# Reviewing a minibinder for a bacterial restriction endonuclease subunit S

The surface under review is a helical face of a bacterial restriction endonuclease subunit S, together with the nearby start of its chain. The sequence may be only one domain of that protein. The binder has 81 residues.

Target sequence: MSKIDTSKWKLFAIGELFKVKRPVARSQAAYSDGNVPFVASGNFNNGVVKYCEPKDDEVLDAGNCITVSPLDGSAFYQAKDFLGRGGAGSAILLLYSDKLTELTGLFIAAAIRASLTRYSYIDQLNSQTIVEEHIKLPADKSGSPDWAYMDSFMQNVMNESKACLGNLRLALAI

Starting design: DDDDDELQIFILKEVIEEFLLELIEKNPNYKEAYVDVDVTEEDDDGEESLEIYANFRLEEKDDDDDDKPKESWLNLKFKLD

Computed backbone of the complex, before any changes:
């Protein structure tokens, strides 16, 4: 059983932790069906509203990214390259960090959602106010985010969960 | 501050719940998942600790002859310190 030390958490502004980018202007209606996720504002389906065929020579938004909706503060980790919604007010923000991994990305995306949907009472967000919003994360001794802790916590959750799911499959004899 | 501690616990519950839901949604054998994450305080003998219990109910994708969907329950425990 893993221990979680909650006494060393601190507030961090989203813009302090990440390089924040905006996708180029895109509308989902301009795309034919395909295999590349189109990610937009919305609190469902990992932010994916449609799977699209990119335009010729189109540069995708890079994966290993947290997408944030300024409309409702929803956040999702995107492992693979995608087409991000840019342009008008339904656009998303893209968060990048050299320290981001799948595990820390899943942790922080969930922490962003929890902080913004529960604590902030967000009625009217825009891309500037989201960047300035604070989220609570584990902190190391220097007062920076504790990336190693978040990674280890998620690895432990993943290992315990997979062991339990593996046992269930064996019990079902399939 | 007490309000800050409650926010930390809430965030940890959300982190665990979202991760478990995503993990289960990637499993081809299950159609739907319902996750319930609770925190309890263990305070016997003056040694207090917080524990997170993640319980989830899985509806299986199958073609069983029964009208009732088959459900599985998993229980995970994480100690807070």
């Amino acid at each position: 059983m893993s221990k979680i030390d909650t006494s060393k958490w601190k507030l961090f502004a989203i813009g302090e932790l990440f390089k924040v980018k905006r996708p180029v202007a895109r509308s989902q209606a301009a795309y034919s069906d395909g295999n590349v996720p189109f990610v937009a504002s919305g609190n469902f389906n990992n932010g994916v509203v449609k799977y699209c065929e990119p335009k010729d020579d189109e540069v995708l938004d890079a994966g290993n990214c947290i997408t944030v909706s300024p409309l409702d503060g929803s956040a999702f980790y995107q492992a693979k390259d995608f087409l991000g919604r840019g342009g008008a007010g339904s656009a998303i923000l893209l968060l990048y960090s050299d320290k981001l991994t799948e595990l820390t990305g899943l942790f922080i995306a969930a922490a962003i959602r929890a902080s913004l949907t529960r604590y902030s009472y967000i009625d009217q967000l825009n891309s500037q106010t989201i960047v300035e919003e604070h989220i609570k994360l584990p902190a190391d001794k220097s007062g920076s985010p504790d990336w190693a802790y978040m990674d280890s916590f998620m690895q432990n959750v993943m290992n315990e969960s997979k062991a339990c799911l593996g046992n269930l499959r064996l019990a079902l004899a399939i | 501050d007490d309000d800050d501690d409650e926010l930390q616990i809430f965030i940890l519950k959300e982190v665990i719940e979202e991760f478990l839901l995503e993990l289960i949604e990637k499993n081809p054998n299950y159609k739907e998942a319902y996750v319930d994450v609770d925190v309890t305080e263990e305070d016997d003998d003056g040694e207090e600790s917080l524990e997170i219990y993640a319980n989830f109910r899985l509806e299986e994708k199958d073609d069983d002859d029964d009208d009732k969907p088959k459900e599985s329950w998993l229980n995970l425990k994480f100690k807070l310190d």

All structures and binding changes here are computed predictions, not observations. Each trial changes the incumbent, the best design so far, and is compared with it.

## Trial 1: D4N and Q8F

Both changes fall in the binder's first helix. The starting design has no reliable pose, so neither Asp4 nor Gln8 has known partners. The variant ranks worse and is dropped. It also lacks a reliable pose, leaving no contacts to explain the result.

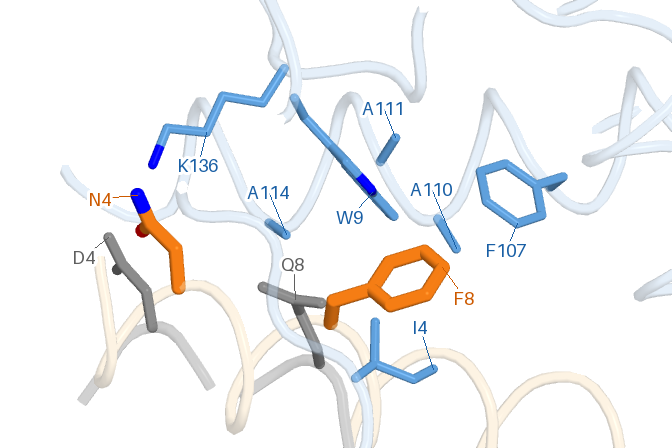
D4N and Q8F near target Ile4, Trp9 and Lys136, with the old binder laid onto the new pose, old side chains gray, new ones orange and target residues blue. Throughout, dashed lines are the polar contacts of just the one model drawn; the discussion ignores those that don't recur across predictions.

## Trial 2: E22F and F56I

Binder Glu22 is in the helix and Phe56 in the second strand, both without assignable contacts. The pair is predicted to strengthen binding and becomes the incumbent. Phe22 rests on target Leu106 and Ile174, while Ile56 grazes Leu165. A nonpolar side chain probably suits that patch better than a carboxylate, though neither change is tested alone.

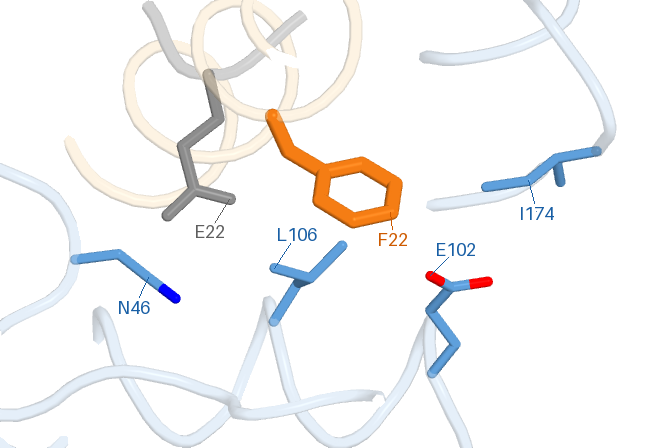
E22F beside target Glu102, Leu106 and Ile174.

## Trial 3: F10M and V15L

In the helix, binder Phe10 lies against target Ala114 and Arg118, and Val15 sits among Phe107, Ala110, Phe153 and Met154. This variant is a poorer predicted binder and is discarded. No dependable pose remains. Leucine may crowd the pocket, or methionine may miss the ring's flat packing.

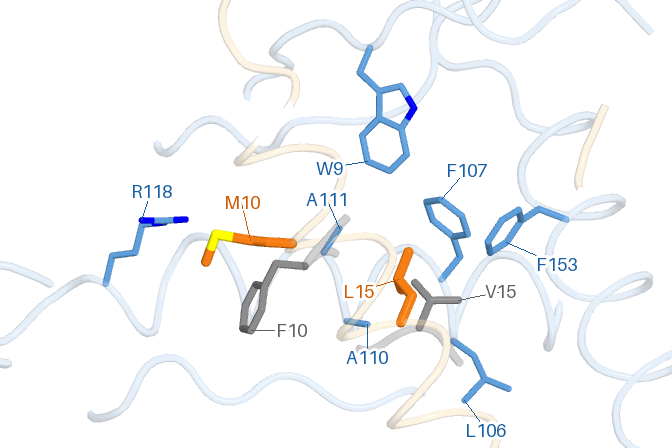
F10M and V15L with target Phe107, Ala110, Arg118 and Phe153.

## Trial 4: V15T

This change keeps the branched shape of binder Val15 but puts a hydroxyl among target Phe107, Ala110, Phe153 and Met154. It ranks worse, so valine stays. The pose becomes uncertain, plausibly because this oily pocket cannot repay the cost of stripping water from a polar group.

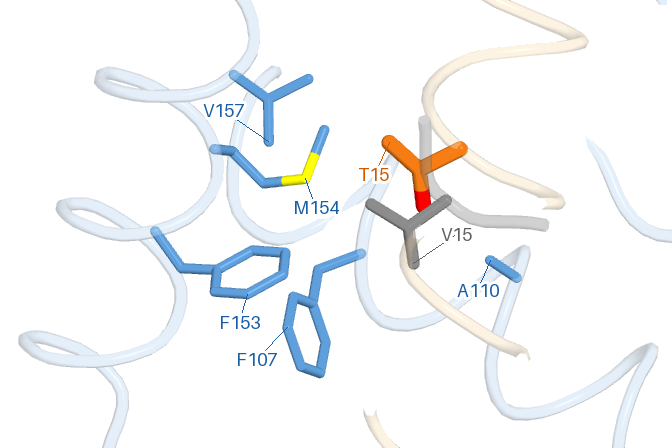
V15T among target Phe107, Ala110, Phe153 and Met154.

## Trial 5: K26E

Binder Lys26, late in the helix, only brushes target Ala171, Ala173 and Ile174. Reversing its charge leaves the ranking about the same, and the incumbent stands. Glu26 finds no lasting partner, suggesting a peripheral position. Binder Leu23 picks up target Lys162, while binder Leu58 loses Leu168.

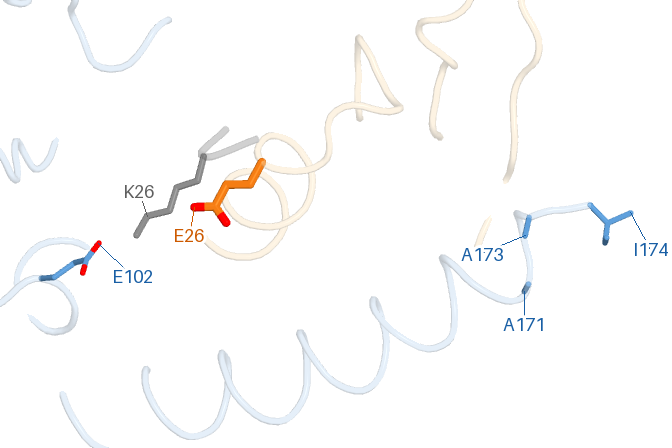
K26E near target Ala171, Ala173 and Ile174.

## Trial 6: F19K and K26Y

Binder Phe19 nestles among target Leu103, Leu106, Met154, Val157 and Met158, while Lys26 skims the end of the target chain. The variant is predicted to bind worse and is set aside. It has no trustworthy pose. Burying a charge at position 19 is the likelier cause, although tyrosine may contribute.

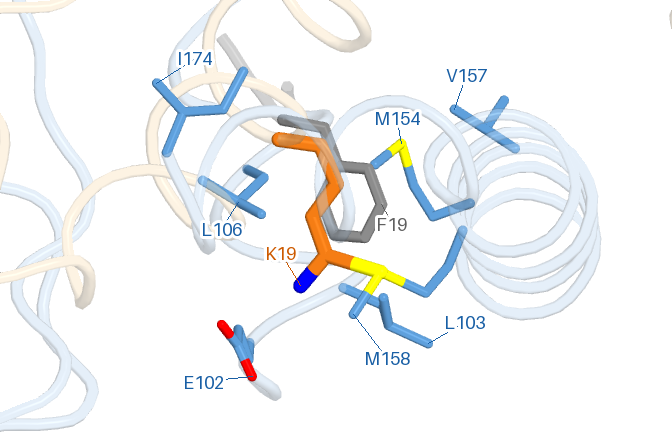
F19K facing target Leu103, Leu106, Met154, Val157 and Met158.

## Trial 7: E18N

Binder Glu18, midway along the helix, forms a salt bridge with target Arg113. With the shorter, neutral asparagine, the design ranks far better and takes over as incumbent. Asn18 just reaches target Ala110, and binder Glu6 gains a salt bridge with Arg118. The contacts do not fully explain so large a gain, but a compact, uncharged residue may let the helix settle more comfortably.

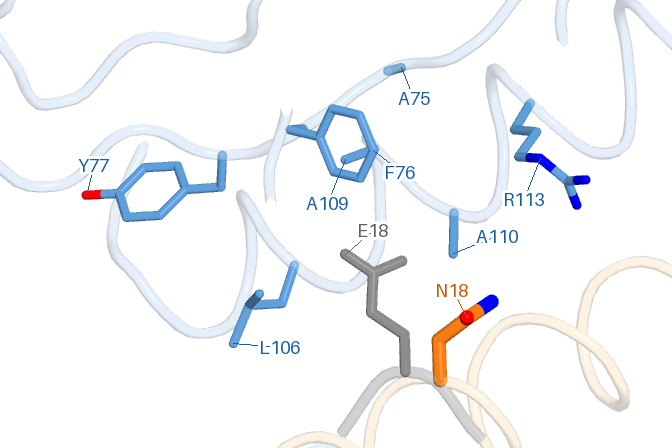
E18N beside target Leu106, Ala110 and Arg113.

## Trial 8: E14Q and L76K

Binder Glu14 leans on target Ala114, and Leu76, in the third strand, covers Cys164. Together the changes are predicted to weaken binding greatly, and neither is kept. The pose is no longer reliable. Lysine may disrupt nonpolar packing, or the acid may be missed near target Arg113.

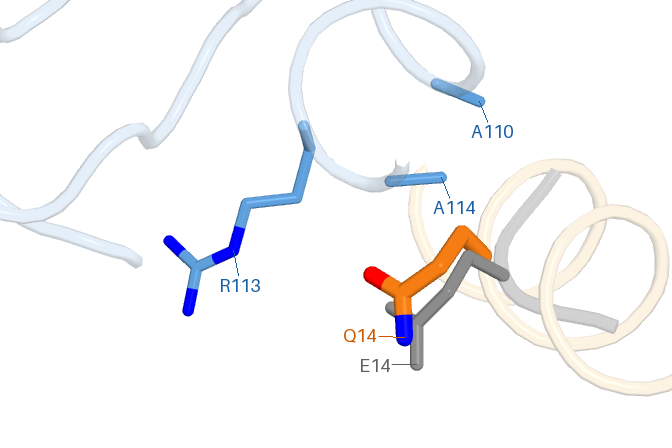
E14Q with target Ala110, Arg113 and Ala114.

## Trial 9: N18F and L80I

Binder Asn18 lightly touches target Ala110, while Leu80, in the closing loop, contacts Phe153 and Asn156. The result ranks far worse and is rejected. In a shifted pose, Phe18 meets target Leu106 and Ile80 meets Met1, but binder Leu7, Ile11 and Glu14 each lose a contact. The bulky ring may displace the helix, though the loop change could share responsibility.

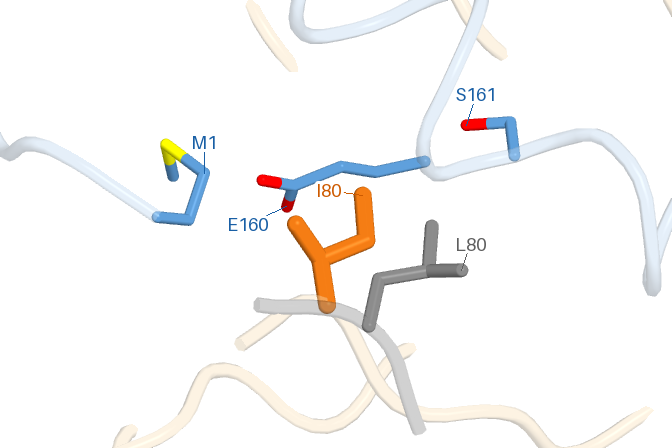
L80I near target Met1, Glu160 and Ser161, with the old binder laid onto the new pose.

## Trial 10: V15A and F19E

Binder Val15 contacts target Phe107, Ala110 and Met154, and Phe19 fills the adjoining patch around Leu106 and Met158. Predicted binding is worse, so the incumbent remains. The binder docks differently: Ala15 grazes target Met154, Val157, Met158 and Ser161, and Glu19 lies against Lys162 and Leu165. Less nonpolar bulk and an added charge probably make the original arrangement unfavorable.

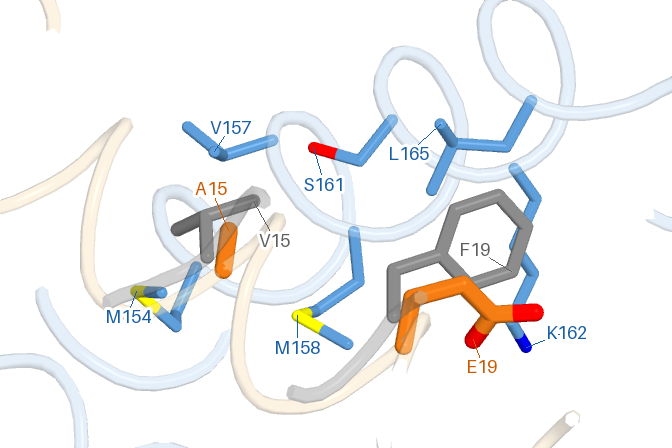
V15A and F19E with target Met154, Met158, Lys162 and Leu165, the old binder laid onto the new pose.

## Trial 11: L7I, F78L and L80I

Binder Leu7 reaches target Arg118, Tyr119 and Lys136. In the closing loop, Phe78 touches target Glu160, and Leu80 touches Phe153 and Asn156. These conservative changes yield a far poorer predicted binder and are dropped. Ile7 keeps only Tyr119, Ile80 keeps only Phe153, and Leu78 contacts Val157 and Glu160. Shape seems to matter as well as hydrophobicity, since isoleucine branches closer to the backbone than leucine.

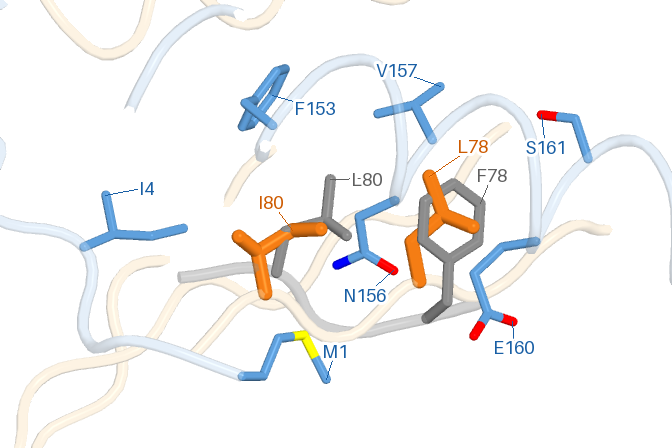
F78L and L80I by target Phe153, Asn156, Val157 and Glu160.

## Trial 12: D3E and F19M

Binder Asp3 brushes target Tyr119, and Phe19 occupies the patch lined by Leu103, Leu106, Met154, Val157 and Met158. This design is predicted to bind better, and both changes carry forward. Glu3 has no stable partner, while Met19 retains Leu106, Val157 and Met158.

The pose shifts: binder Asp4 hydrogen-bonds to target Thr6, Asp5 pairs with Lys3, and Leu7 trades Tyr119 for Trp9. Binder Gln8 and Ile11 each give up a contact. Flexible methionine may permit this adjustment while staying nonpolar, but its effect is not isolated.

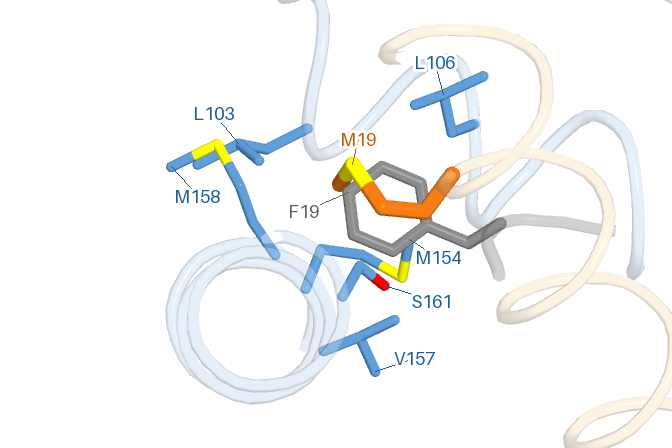
F19M among target Leu106, Val157 and Met158.

## Trial 13: I11Y, L23M and F78K

Binder Ile11 fits among target Trp9, Phe107, Ala110 and Ala111. Binder Leu23 covers target Ser161, Lys162 and Leu165, and Phe78 covers Glu160, Ser161 and Cys164. The trio ranks far worse and is discarded. Met23 keeps the same partners and Lys78 forms a salt bridge with Glu160, but Tyr11 reaches only Ile4 and Trp9. The pose moves, breaking the polar links from binder Asp4 to target Thr6 and from Asp5 to Lys3. Tyrosine may be too large for the pocket.

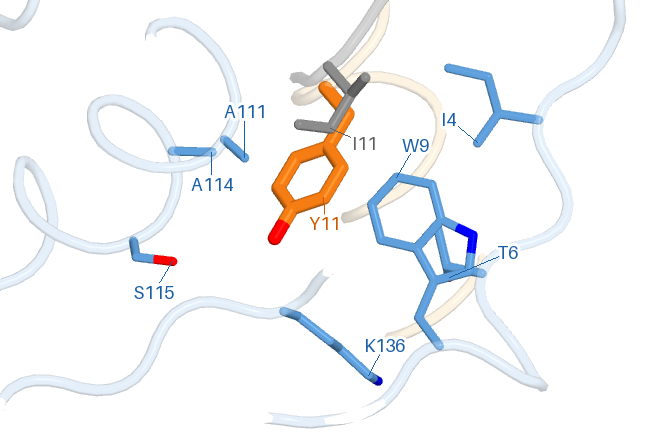
I11Y near target Ile4, Trp9 and Ala111.

## Trial 14: Q8K and E14Q

Binder Gln8 touches target Lys3 and Ile4, hydrogen-bonding to the latter's backbone. Binder Glu14 now contacts Ala110 and pairs with Arg113. The variant is predicted to bind far worse and is not retained. Lys8 preserves the backbone bond and touches target Ile4, Asp5 and Thr6, while Gln14 meets Ala110 and Arg113 without a salt bridge. Binder Asp5 also loses its bridge to Lys3. Making the binder more positive beside basic target residues is a plausible cause.

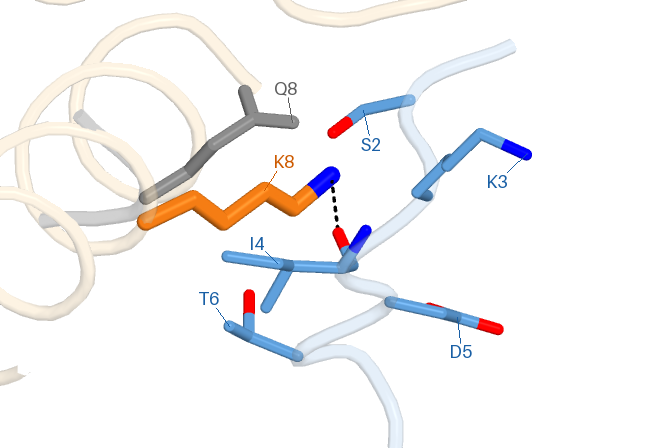
Q8K alongside target Lys3, Ile4, Asp5 and Thr6.

## Trial 15: D1S, F22M and E25D

Binder Asp1, at the chain's start, and Glu25, in the helix, have no consistent partners, while Phe22 now touches target Glu102. The combination is a better predicted binder and becomes the incumbent. Ser1 and Asp25 remain unengaged, but Met22 contacts both Glu102 and Leu106, which binder Met19 releases. Binder Tyr30 gains target Leu172, and Glu41 gains Lys3. Methionine may fit this edge more readily than a rigid ring, though the other changes could contribute.

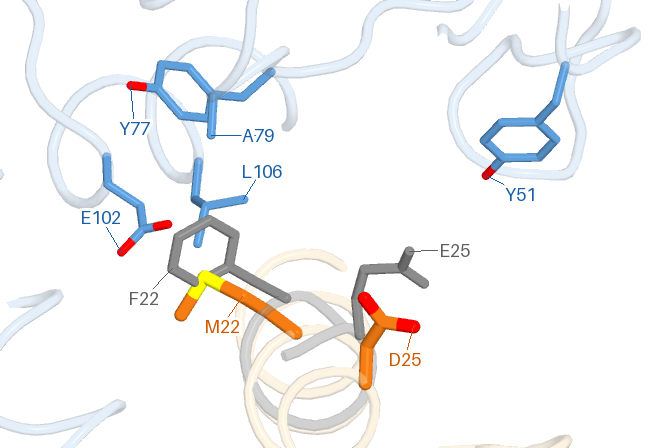
F22M and E25D with target Glu102 and Leu106.

## Trial 16: Q8F

Binder Gln8 still contacts target Lys3 and bonds to the backbone of Ile4. Phenylalanine here is predicted to weaken binding, so glutamine stays. The ring packs against target Ile4, Thr6, Trp9 and Phe153 but cannot make that hydrogen bond. Binder Asp4 loses its bonds to Thr6, and Asp5 its bridge to Lys3. The added packing apparently fails to compensate for this polar network.

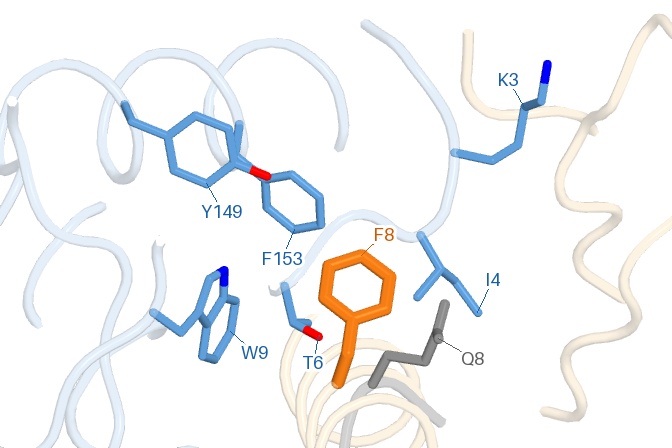
Q8F among target Ile4, Thr6, Trp9 and Phe153.

## Trial 17: E41L and E48K

Binder Glu41 and Glu48, on the first and second strands, both form salt bridges with target Lys3. Replacing them gives a design that ranks far worse and is dropped. Neither new residue holds a target contact, and in the shifted pose binder Asp5 and Gln8 also lose Lys3. The acids probably act together to hold the target's N-terminal tail.

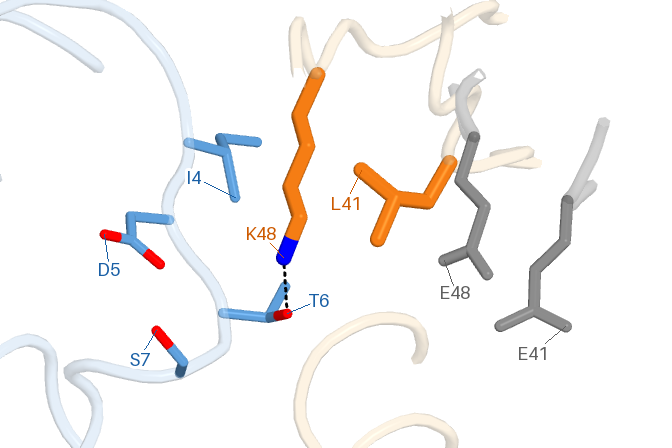
E41L and E48K near target Ile4, Asp5, Thr6 and Ser7, with the old binder laid onto the new pose.

## Trial 18: D4N and L50F

Binder Asp4 hydrogen-bonds to target Thr6, touches Ser7 and pairs with Lys136. Binder Leu50, in the second strand, makes a backbone-to-backbone bond with target Met1 and lies against Lys3. This is a far poorer predicted binder, and the incumbent holds. Asn4 bonds to Ile4 and Thr6 but loses the salt bridge, and Phe50 merely packs against Met1. The pose shifts, and binder Leu20 leaves target Ser161 and Leu165. Either lost polar anchor could account for the decline.

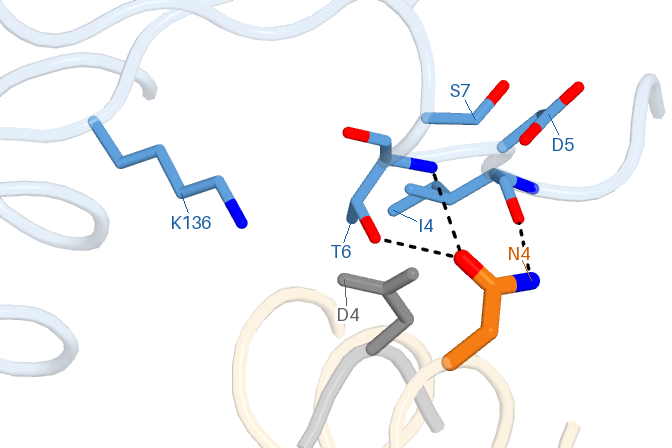
D4N with target Ile4, Thr6, Ser7 and Lys136.

## The overall best design

The design from trial 15 ranks far better than the start and has a confidently predicted interface. It carries D1S, D3E, E18N, F19M, E22M (by way of phenylalanine), E25D and F56I.

Final design: SDEDDELQIFILKEVIENMLLMLIDKNPNYKEAYVDVDVTEEDDDGEESLEIYANIRLEEKDDDDDDKPKESWLNLKFKLD

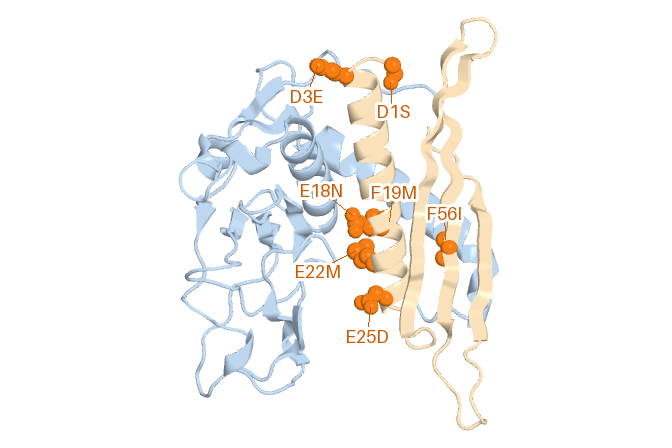
The whole final complex, with the target pale blue, the binder pale orange and side chains that differ from the start as orange spheres.

## What this target wants

The predictions favor a helix with a closely fitted nonpolar face. Binder Ile11 sits by target Trp9 and Phe107, Val15 by Met154, Met19 by Val157 and Met158, and Met22 by Leu106. Binder Leu20 and Leu23 extend that face to target Leu165, while Leu76, Phe78 and Leu80 cover the stretch from Asn156 to Cys164.

Around this core, they favor specific polar partners: binder acids at 5, 41 and 48 for target Lys3, Asp4 for Thr6 and Lys136, and Glu14 for Arg113. Binder Gln8 and the backbone of Leu50 further secure the target's tail. Position 18 does best with compact, neutral asparagine, while position 26 appears indifferent to the sign of its charge.

The predictions disfavor a polar residue at binder position 15 and an aromatic ring at 8. Less certainly, because other changes came with them, they disfavor charge at 19, bulky rings at 11 and 18, isoleucine at 80, and removing the acids that face the target's basic residues.